A nanobody against a CwlJ-like cell wall hydrolase

Let's begin with a tryptophan. It sits in a short helical stretch of our target, a spore germination cell wall hydrolase CwlJ-like protein from Parvularcula, with a tyrosine and a histidine close by. Elsewhere in the site lies an arginine-rich loop.

Here is the target: MRRAAILSLFLLLACSPDPEPAPAPSPVPQTERADAALPTEELVCLATAAYFEARGEGEEGMAAVAHVVMNRAESEAYPDTPCAVVTQRRGRSCQFSWYCDGKPDQPKNLARYAEALTVARAVMNGEAPDPTDGATMFHASRSTPYWAQHASMTAEIGSHRFYRLD

And here is our starting nanobody: QVQLQESGGGLVQAGGSLRLSCAASGRTFSDDAVGWFRQAPGTEREFVAAIFAVNGTTYYADSVKGRFTISIDKAKNTVYLQMNSLKPEDTAVYYCAADEVGLSSDSREYWGQGTQVTVSS

Predicted structure:
Amino acid sequence: MRRAAILSLFLLLACSPDPEPAPAPSPVPQTERADAALPTEELVCLATAAYFEARGEGEEGMAAVAHVVMNRAESEAYPDTPCAVVTQRRGRSCQFSWYCDGKPDQPKNLARYAEALTVARAVMNGEAPDPTDGATMFHASRSTPYWAQHASMTAEIGSHRFYRLD
Amino acid sequence: QVQLQESGGGLVQAGGSLRLSCAASGRTFSDDAVGWFRQAPGTEREFVAAIFAVNGTTYYADSVKGRFTISIDKAKNTVYLQMNSLKPEDTAVYYCAADEVGLSSDSREYWGQGTQVTVSS
């Protein structure tokens, strides 16, 4: 009975984040299929950013953050992988403040993290539309950073405003 | 501790030129929006020019377009304001400001102490 409870927890996690385990009868474009059994390092970086920035903002909020990371990774002006974008520093500070705050970067809310993994996988595979219309920057809606007046606001999703440079 | 240090201000005759510098310590400008602002006595601080460090995109107030040029030297972690065809109306204290442009719910802005520019007629 005690081992069955542990197995039930593992079964729940295995059922939530993975894509279809069964073989497909007809091919779909398989341009960037991840290993179904294990998340990649890049997927983990993307999901962690979505979790820490947008947990509690639903799937759209997490997708928005994940898309901004991917949009940066695809731009020549930024580091070219999700992990490099997420871990990017600016001297002694970081692009994502949670990455450099000296605290453990392990998500504590496993249900929210599983949601973030599911969303990040869909974004990374090109299966989720970009609700930010190509944004590469965001700030909290409660703040009024000077730079925002010089960028194109493309969306307001959850507690964030999203921007693109023209 | 982040610090911005302006330099290059001074007295110049109308029609002359000055180059202001803004050097940063404690952070790099790599993804910042860096701007110049100015304030004359009895007025509110006004926007002059800005540059997005990530791609070099620039913006100017209408009153300075064609006369002022903002630029960045990332290797020196320094932003410049080249001011040409100066007018008495350009007389002000010029402030450098850096604003975080990024992927964080938190954003910070940093200001220099200002440098005086005086344009005599």

We number each chain sequentially, without an antibody scheme, so those aromatic target residues are Trp147, Tyr146 and His150. A script picks the swaps, each time working from the best design so far. Every structure and outcome here comes from prediction, and nothing is measured at the bench.

1. We start in the binder's CDR3 with methionine in place of Val101, which rests against the target's Met137 and Trp147 and hydrogen-bonds through its backbone to Arg90. By the model, binding is about as likely as before, so valine stays. Methionine keeps both packing partners, reaches Leu165 and moves the backbone bond to Arg72. This spot seems to tolerate a longer greasy chain.

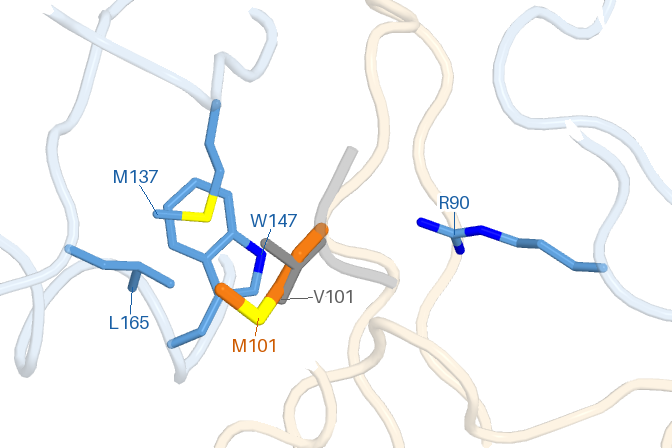
Methionine in place of Val101 near the target's Met137, Trp147 and Leu165, with the old side chain gray, the new one orange and target residues blue. In every panel, a dashed line is a polar contact in that particular model; some don't hold up in repeat predictions, and the text doesn't count them.

2. Next come tyrosine in place of Asp32, proline in place of Leu103 and threonine in place of Ser105. Asp32 forms a salt bridge with the target's Arg90, Leu103 nestles among Val68, Arg72, Phe96 and Phe138, and Ser105 hydrogen-bonds to His160. The model finds this design far less likely to bind, and we drop it. No reliable pose emerges. Losing the charge pair or the leucine's packing could each be responsible.

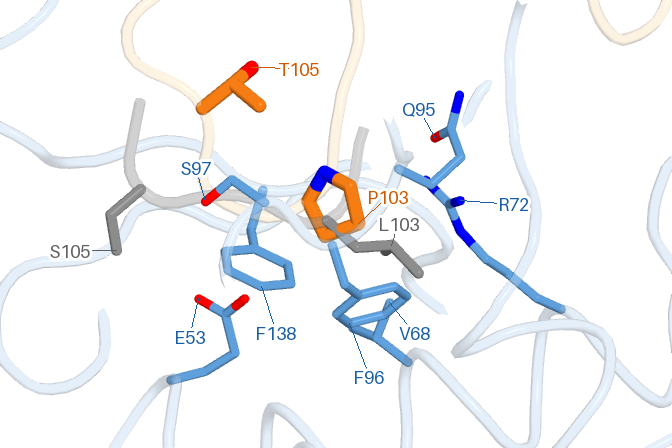
Proline in place of Leu103 and threonine in place of Ser105, with the target's Val68, Arg72, Phe96 and Phe138.

3. Now take phenylalanine in place of Tyr59, alanine in place of Val101 and glutamate in place of Gly102. Tyr59 packs and hydrogen-bonds at the target's His150, Val101 lies on Met137 and Trp147, and Gly102 pairs backbone to backbone with Phe138. Binding becomes less likely, by the model, and we keep none of them. The pose is uncertain, and we cannot separate the missing hydroxyl, the smaller side chain and the added charge.

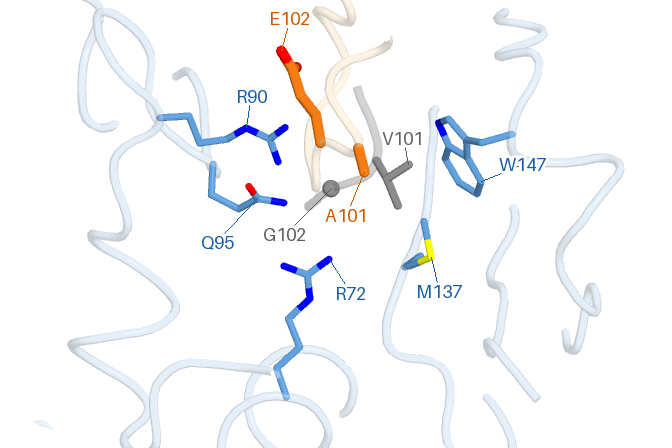
Alanine in place of Val101 and glutamate in place of Gly102, near the target's Arg90, Met137 and Trp147.

4. In CDR2 we put arginine in place of Phe52, whose ring lies against the target's Trp147, His150 and Leu165. The design is far less likely to bind, by the model, so phenylalanine stays. There is no dependable pose to inspect, but a flexible, charged chain is probably a poor substitute on this largely nonpolar surface.

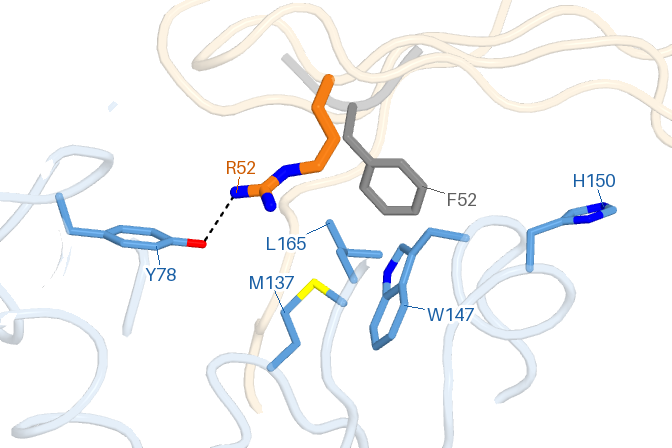
Arginine in place of Phe52, with the target's Trp147, His150 and Leu165.

5. What about valine in place of Glu100? The glutamate makes a salt bridge with the target's Arg90 and a backbone hydrogen bond to Trp147. The model sees about the same chance of binding, and we keep glutamate. Valine still leans on Arg90, while the binder's Asp31 gives up its bond to Gln95 and takes over the salt bridge, which may compensate.

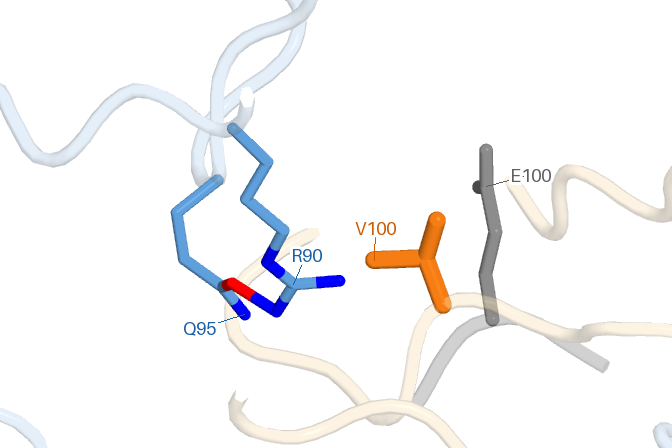
Valine in place of Glu100, beside the target's Arg90 and Gln95.

6. Here we have leucine in place of Phe52, isoleucine in place of Val101 and leucine in place of Ser104. The first two old residues share the target's Trp147, while the serine only grazes the area around Glu53 and Ser97. By the model, this design is much less likely to bind, and it is set aside. It has no trustworthy pose. Losing the ring at 52 would fit design 4, but any of the swaps could contribute.

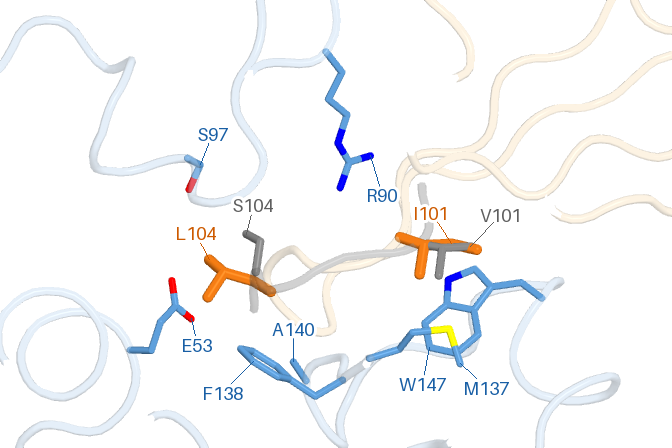
Isoleucine in place of Val101 and leucine in place of Ser104, overlaid on the earlier pose near the target's Glu53, Ser97, Met137 and Trp147.

7. Now we try arginine in place of Ser104, that lightly touching serine, on its own. The modelled likelihood of binding hardly moves, so serine remains. Arginine lies along the target's Gln95 and Ser97 and hydrogen-bonds to the backbone of Cys94. There seems to be room here, though extra contacts need not bring a gain.

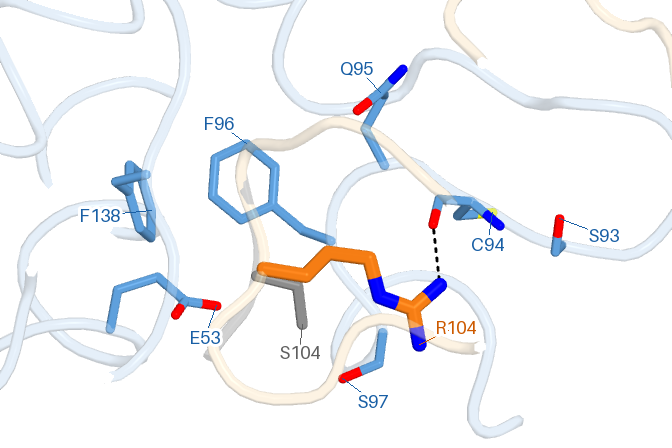
Arginine in place of Ser104, with the target's Cys94, Gln95 and Ser97.

8. This design has isoleucine in place of Val54, proline in place of Gly102 and isoleucine in place of Glu109. Val54 touches the target's Ala77 and Tyr78, Gly102 has its backbone bond to Phe138, and Glu109 just brushes Tyr146. The model rates it far less likely to bind, and we discard it. With the pose unresolved, we can only suspect proline, which stiffens the loop and has no amide hydrogen to donate.

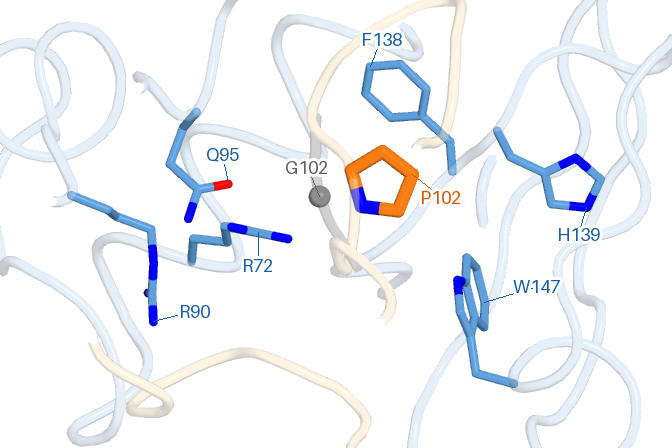
Proline in place of Gly102, near the target's Arg90, Phe138 and Trp147.

9. Consider lysine in place of Asp32, proline in place of Asp99 and tyrosine in place of Leu103. Asp32 pairs with the target's Arg90, Asp99 hydrogen-bonds to the backbone of Tyr146 and Trp147, and Leu103 packs by Phe96 and Phe138. Binding is far less likely, by the model, so none is kept. No convincing pose appears. Charge repulsion, a constrained backbone and crowding are all plausible causes.

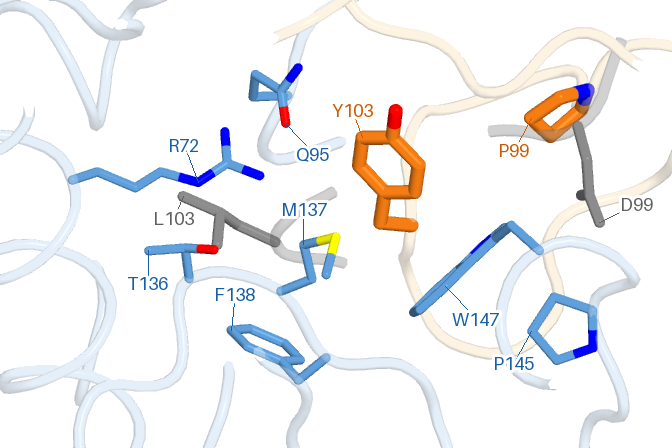
Tyrosine in place of Leu103 and proline in place of Asp99, overlaid on the earlier pose near the target's Phe138, Pro145 and Trp147.

10. In CDR1 we try tryptophan in place of Ser30, which skims the target's Arg90. The design is about as likely to bind, by the model, and we stay with serine. The big ring finds no lasting partner, which may explain why little changes, even though the binder's Arg27 and Val34 pick up hydrogen bonds.

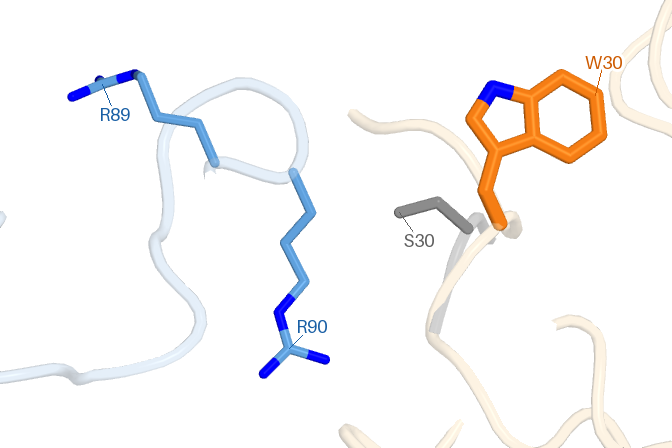
Tryptophan in place of Ser30, with the target's Arg89 and Arg90.

11. Next are isoleucine in place of Val54, valine in place of Thr57 and asparagine in place of Asp99. Val54 meets the target's Ala77 and Tyr78, Thr57 has no stable contact, and Asp99 bonds to the Tyr146 and Trp147 backbone. The model leaves the odds of binding roughly level, so we carry nothing forward. Positions 54 and 57 behave as before. Asparagine keeps the Tyr146 bond and packs from Pro145 to Trp147, suggesting that the charge is dispensable.

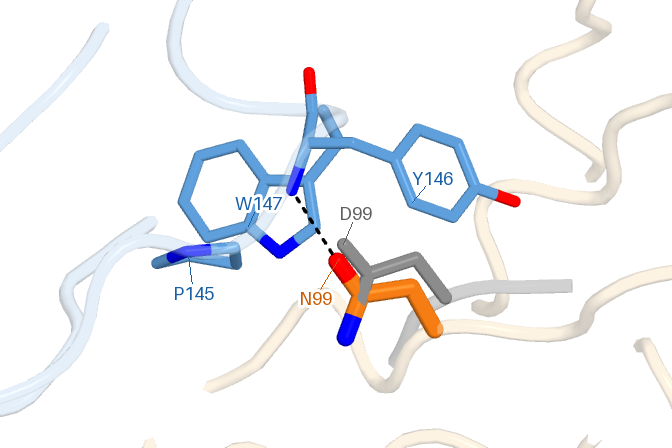
Asparagine in place of Asp99, beside the target's Pro145, Tyr146 and Trp147.

12. We return to the salt bridge with the target's Arg90, with glutamine in place of Glu100. By the model, the design is no more or less likely to bind, and glutamate stays. Glutamine keeps the packing on Arg90 and adds a bond to the backbone of Gln95. As with valine, this position seems to manage without a charge.

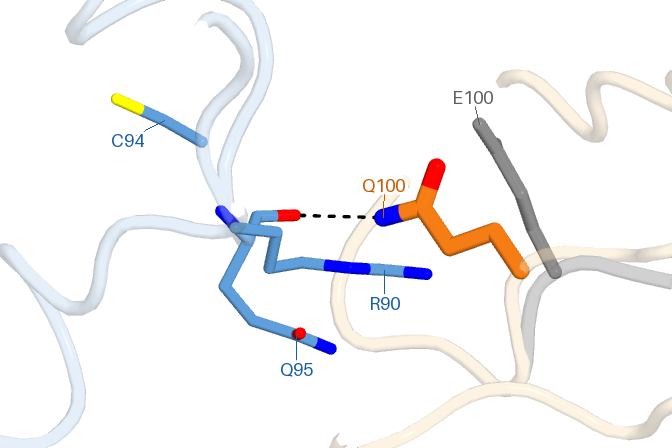
Glutamine in place of Glu100, with the target's Arg90, Cys94 and Gln95.

13. Now comes isoleucine in place of Val54 alone, facing the target's Ala77 and Tyr78. Its chance of binding is essentially unchanged in the model, so we retain valine. Isoleucine touches the same residues. That suggests the trouble in design 8 involves the other swaps.

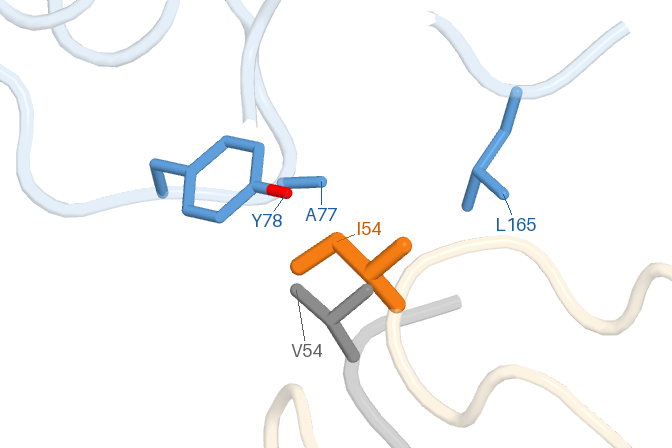
Isoleucine in place of Val54, near the target's Ala77, Tyr78 and Leu165.

14. Let's put phenylalanine in place of Asp99, the residue bonded to the backbone of the target's Tyr146 and Trp147. This design is more likely to bind, by the model, and becomes the best design so far. The ring packs against Tyr146, the hydrogen bonds go, and the binder's Ala33 eases away from Trp147. Aromatic packing may outweigh those losses, since merely removing the charge makes no evident difference in design 11.

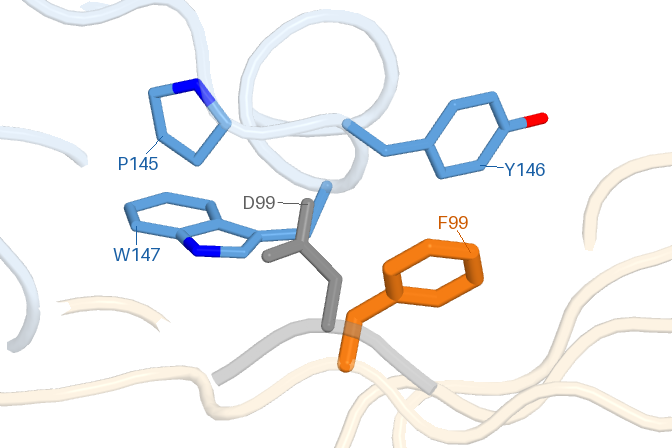
Phenylalanine in place of Asp99, with the target's Pro145, Tyr146 and Trp147.

15. With Phe99 on board, we try tyrosine in place of Ala33, now in only faint contact with the target's Trp147. The model finds the design far more likely to bind, making it the best design so far. Tyrosine packs against Tyr146, Trp147 and His150 and hydrogen-bonds to the histidine. It probably fills space that alanine leaves empty, with a ring for the aromatic cluster and a hydroxyl for its polar edge.

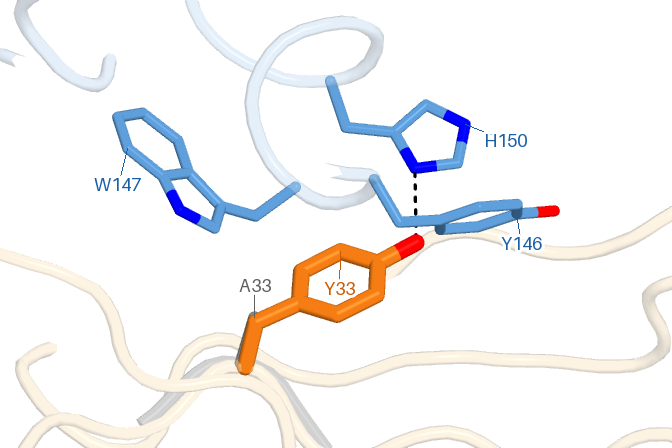
Tyrosine in place of Ala33, among the target's Tyr146, Trp147 and His150.

16. On that design we put glutamine in place of Phe99, leucine in place of Gly102 and glycine in place of Ser105. Phe99 rests on the target's Tyr146, Gly102 bonds to the Phe138 backbone, and Ser105 now scarcely reaches Ala140. Binding is more likely again, by the model, and this becomes the best design so far. Glutamine restores the bonds to the Tyr146 and Trp147 backbone, leucine lies on Arg90, Ser93 and Gln95, and glycine grazes Ser97. Arg90 loses the binder's Glu100 but gains hydrogen bonds from Arg27 and Thr28. The loops seem to resettle, and no single swap can take the credit.

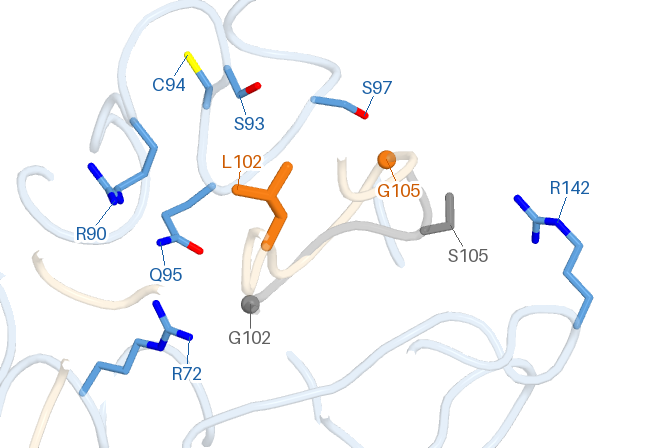
Leucine in place of Gly102 and glycine in place of Ser105, with the target's Arg90, Ser93, Gln95 and Ser97.

17. Now we try asparagine in place of Val101, which still sits on the target's Met137 and Trp147. By the model, the design is far less likely to bind, so valine stays. Asparagine keeps Met137 but loses Trp147, and the binder's Arg27 and Phe29 lose contacts with Arg90. A polar amide probably suits this greasy spot poorly, whereas methionine is tolerated in design 1.

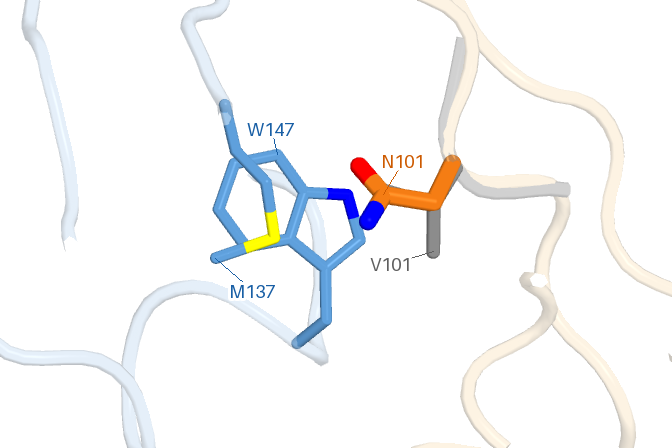
Asparagine in place of Val101, beside the target's Met137 and Trp147.

The best design overall is number 16, carrying Tyr33, Gln99, Leu102 and Gly105. The model is confident of its interface and finds it far more likely to bind than the starting nanobody.

Here is its sequence: QVQLQESGGGLVQAGGSLRLSCAASGRTFSDDYVGWFRQAPGTEREFVAAIFAVNGTTYYADSVKGRFTISIDKAKNTVYLQMNSLKPEDTAVYYCAAQEVLLSGDSREYWGQGTQVTVSS

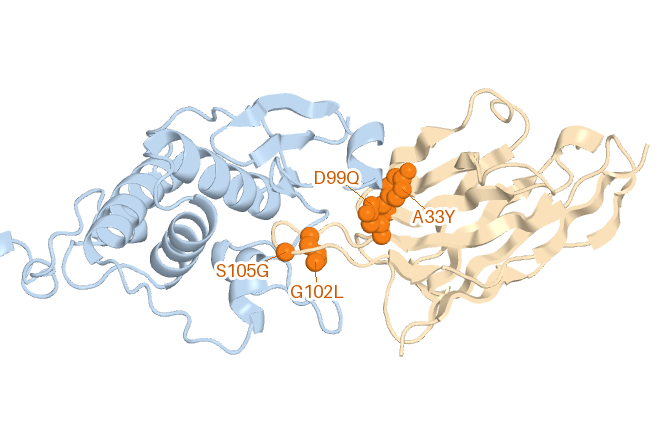
The whole final complex, with the target pale blue, the binder pale orange and the side chains that differ from the start as orange spheres.

So what does this target want? Above all, the predictions favor covering its Tyr146, Trp147 and His150, with tyrosine at binder position 33, phenylalanine at 52 and a hydrophobic chain such as valine at 101. At 99 they favor phenylalanine over aspartate, or glutamine when it comes with Leu102 and Gly105.

In the final model, the binder's Asp31 and Asp32 pair with the target's Arg90, Leu102 lies along the same loop, and Leu103 packs against Phe96 and Phe138, though none is tested alone. Positions 30, 54, 100 and 104 tolerate the single swaps tried, without gain. The predictions argue against arginine at 52 and asparagine at 101 and, more tentatively because other swaps come with them, against prolines in CDR3 or giving up Asp32 and Leu103.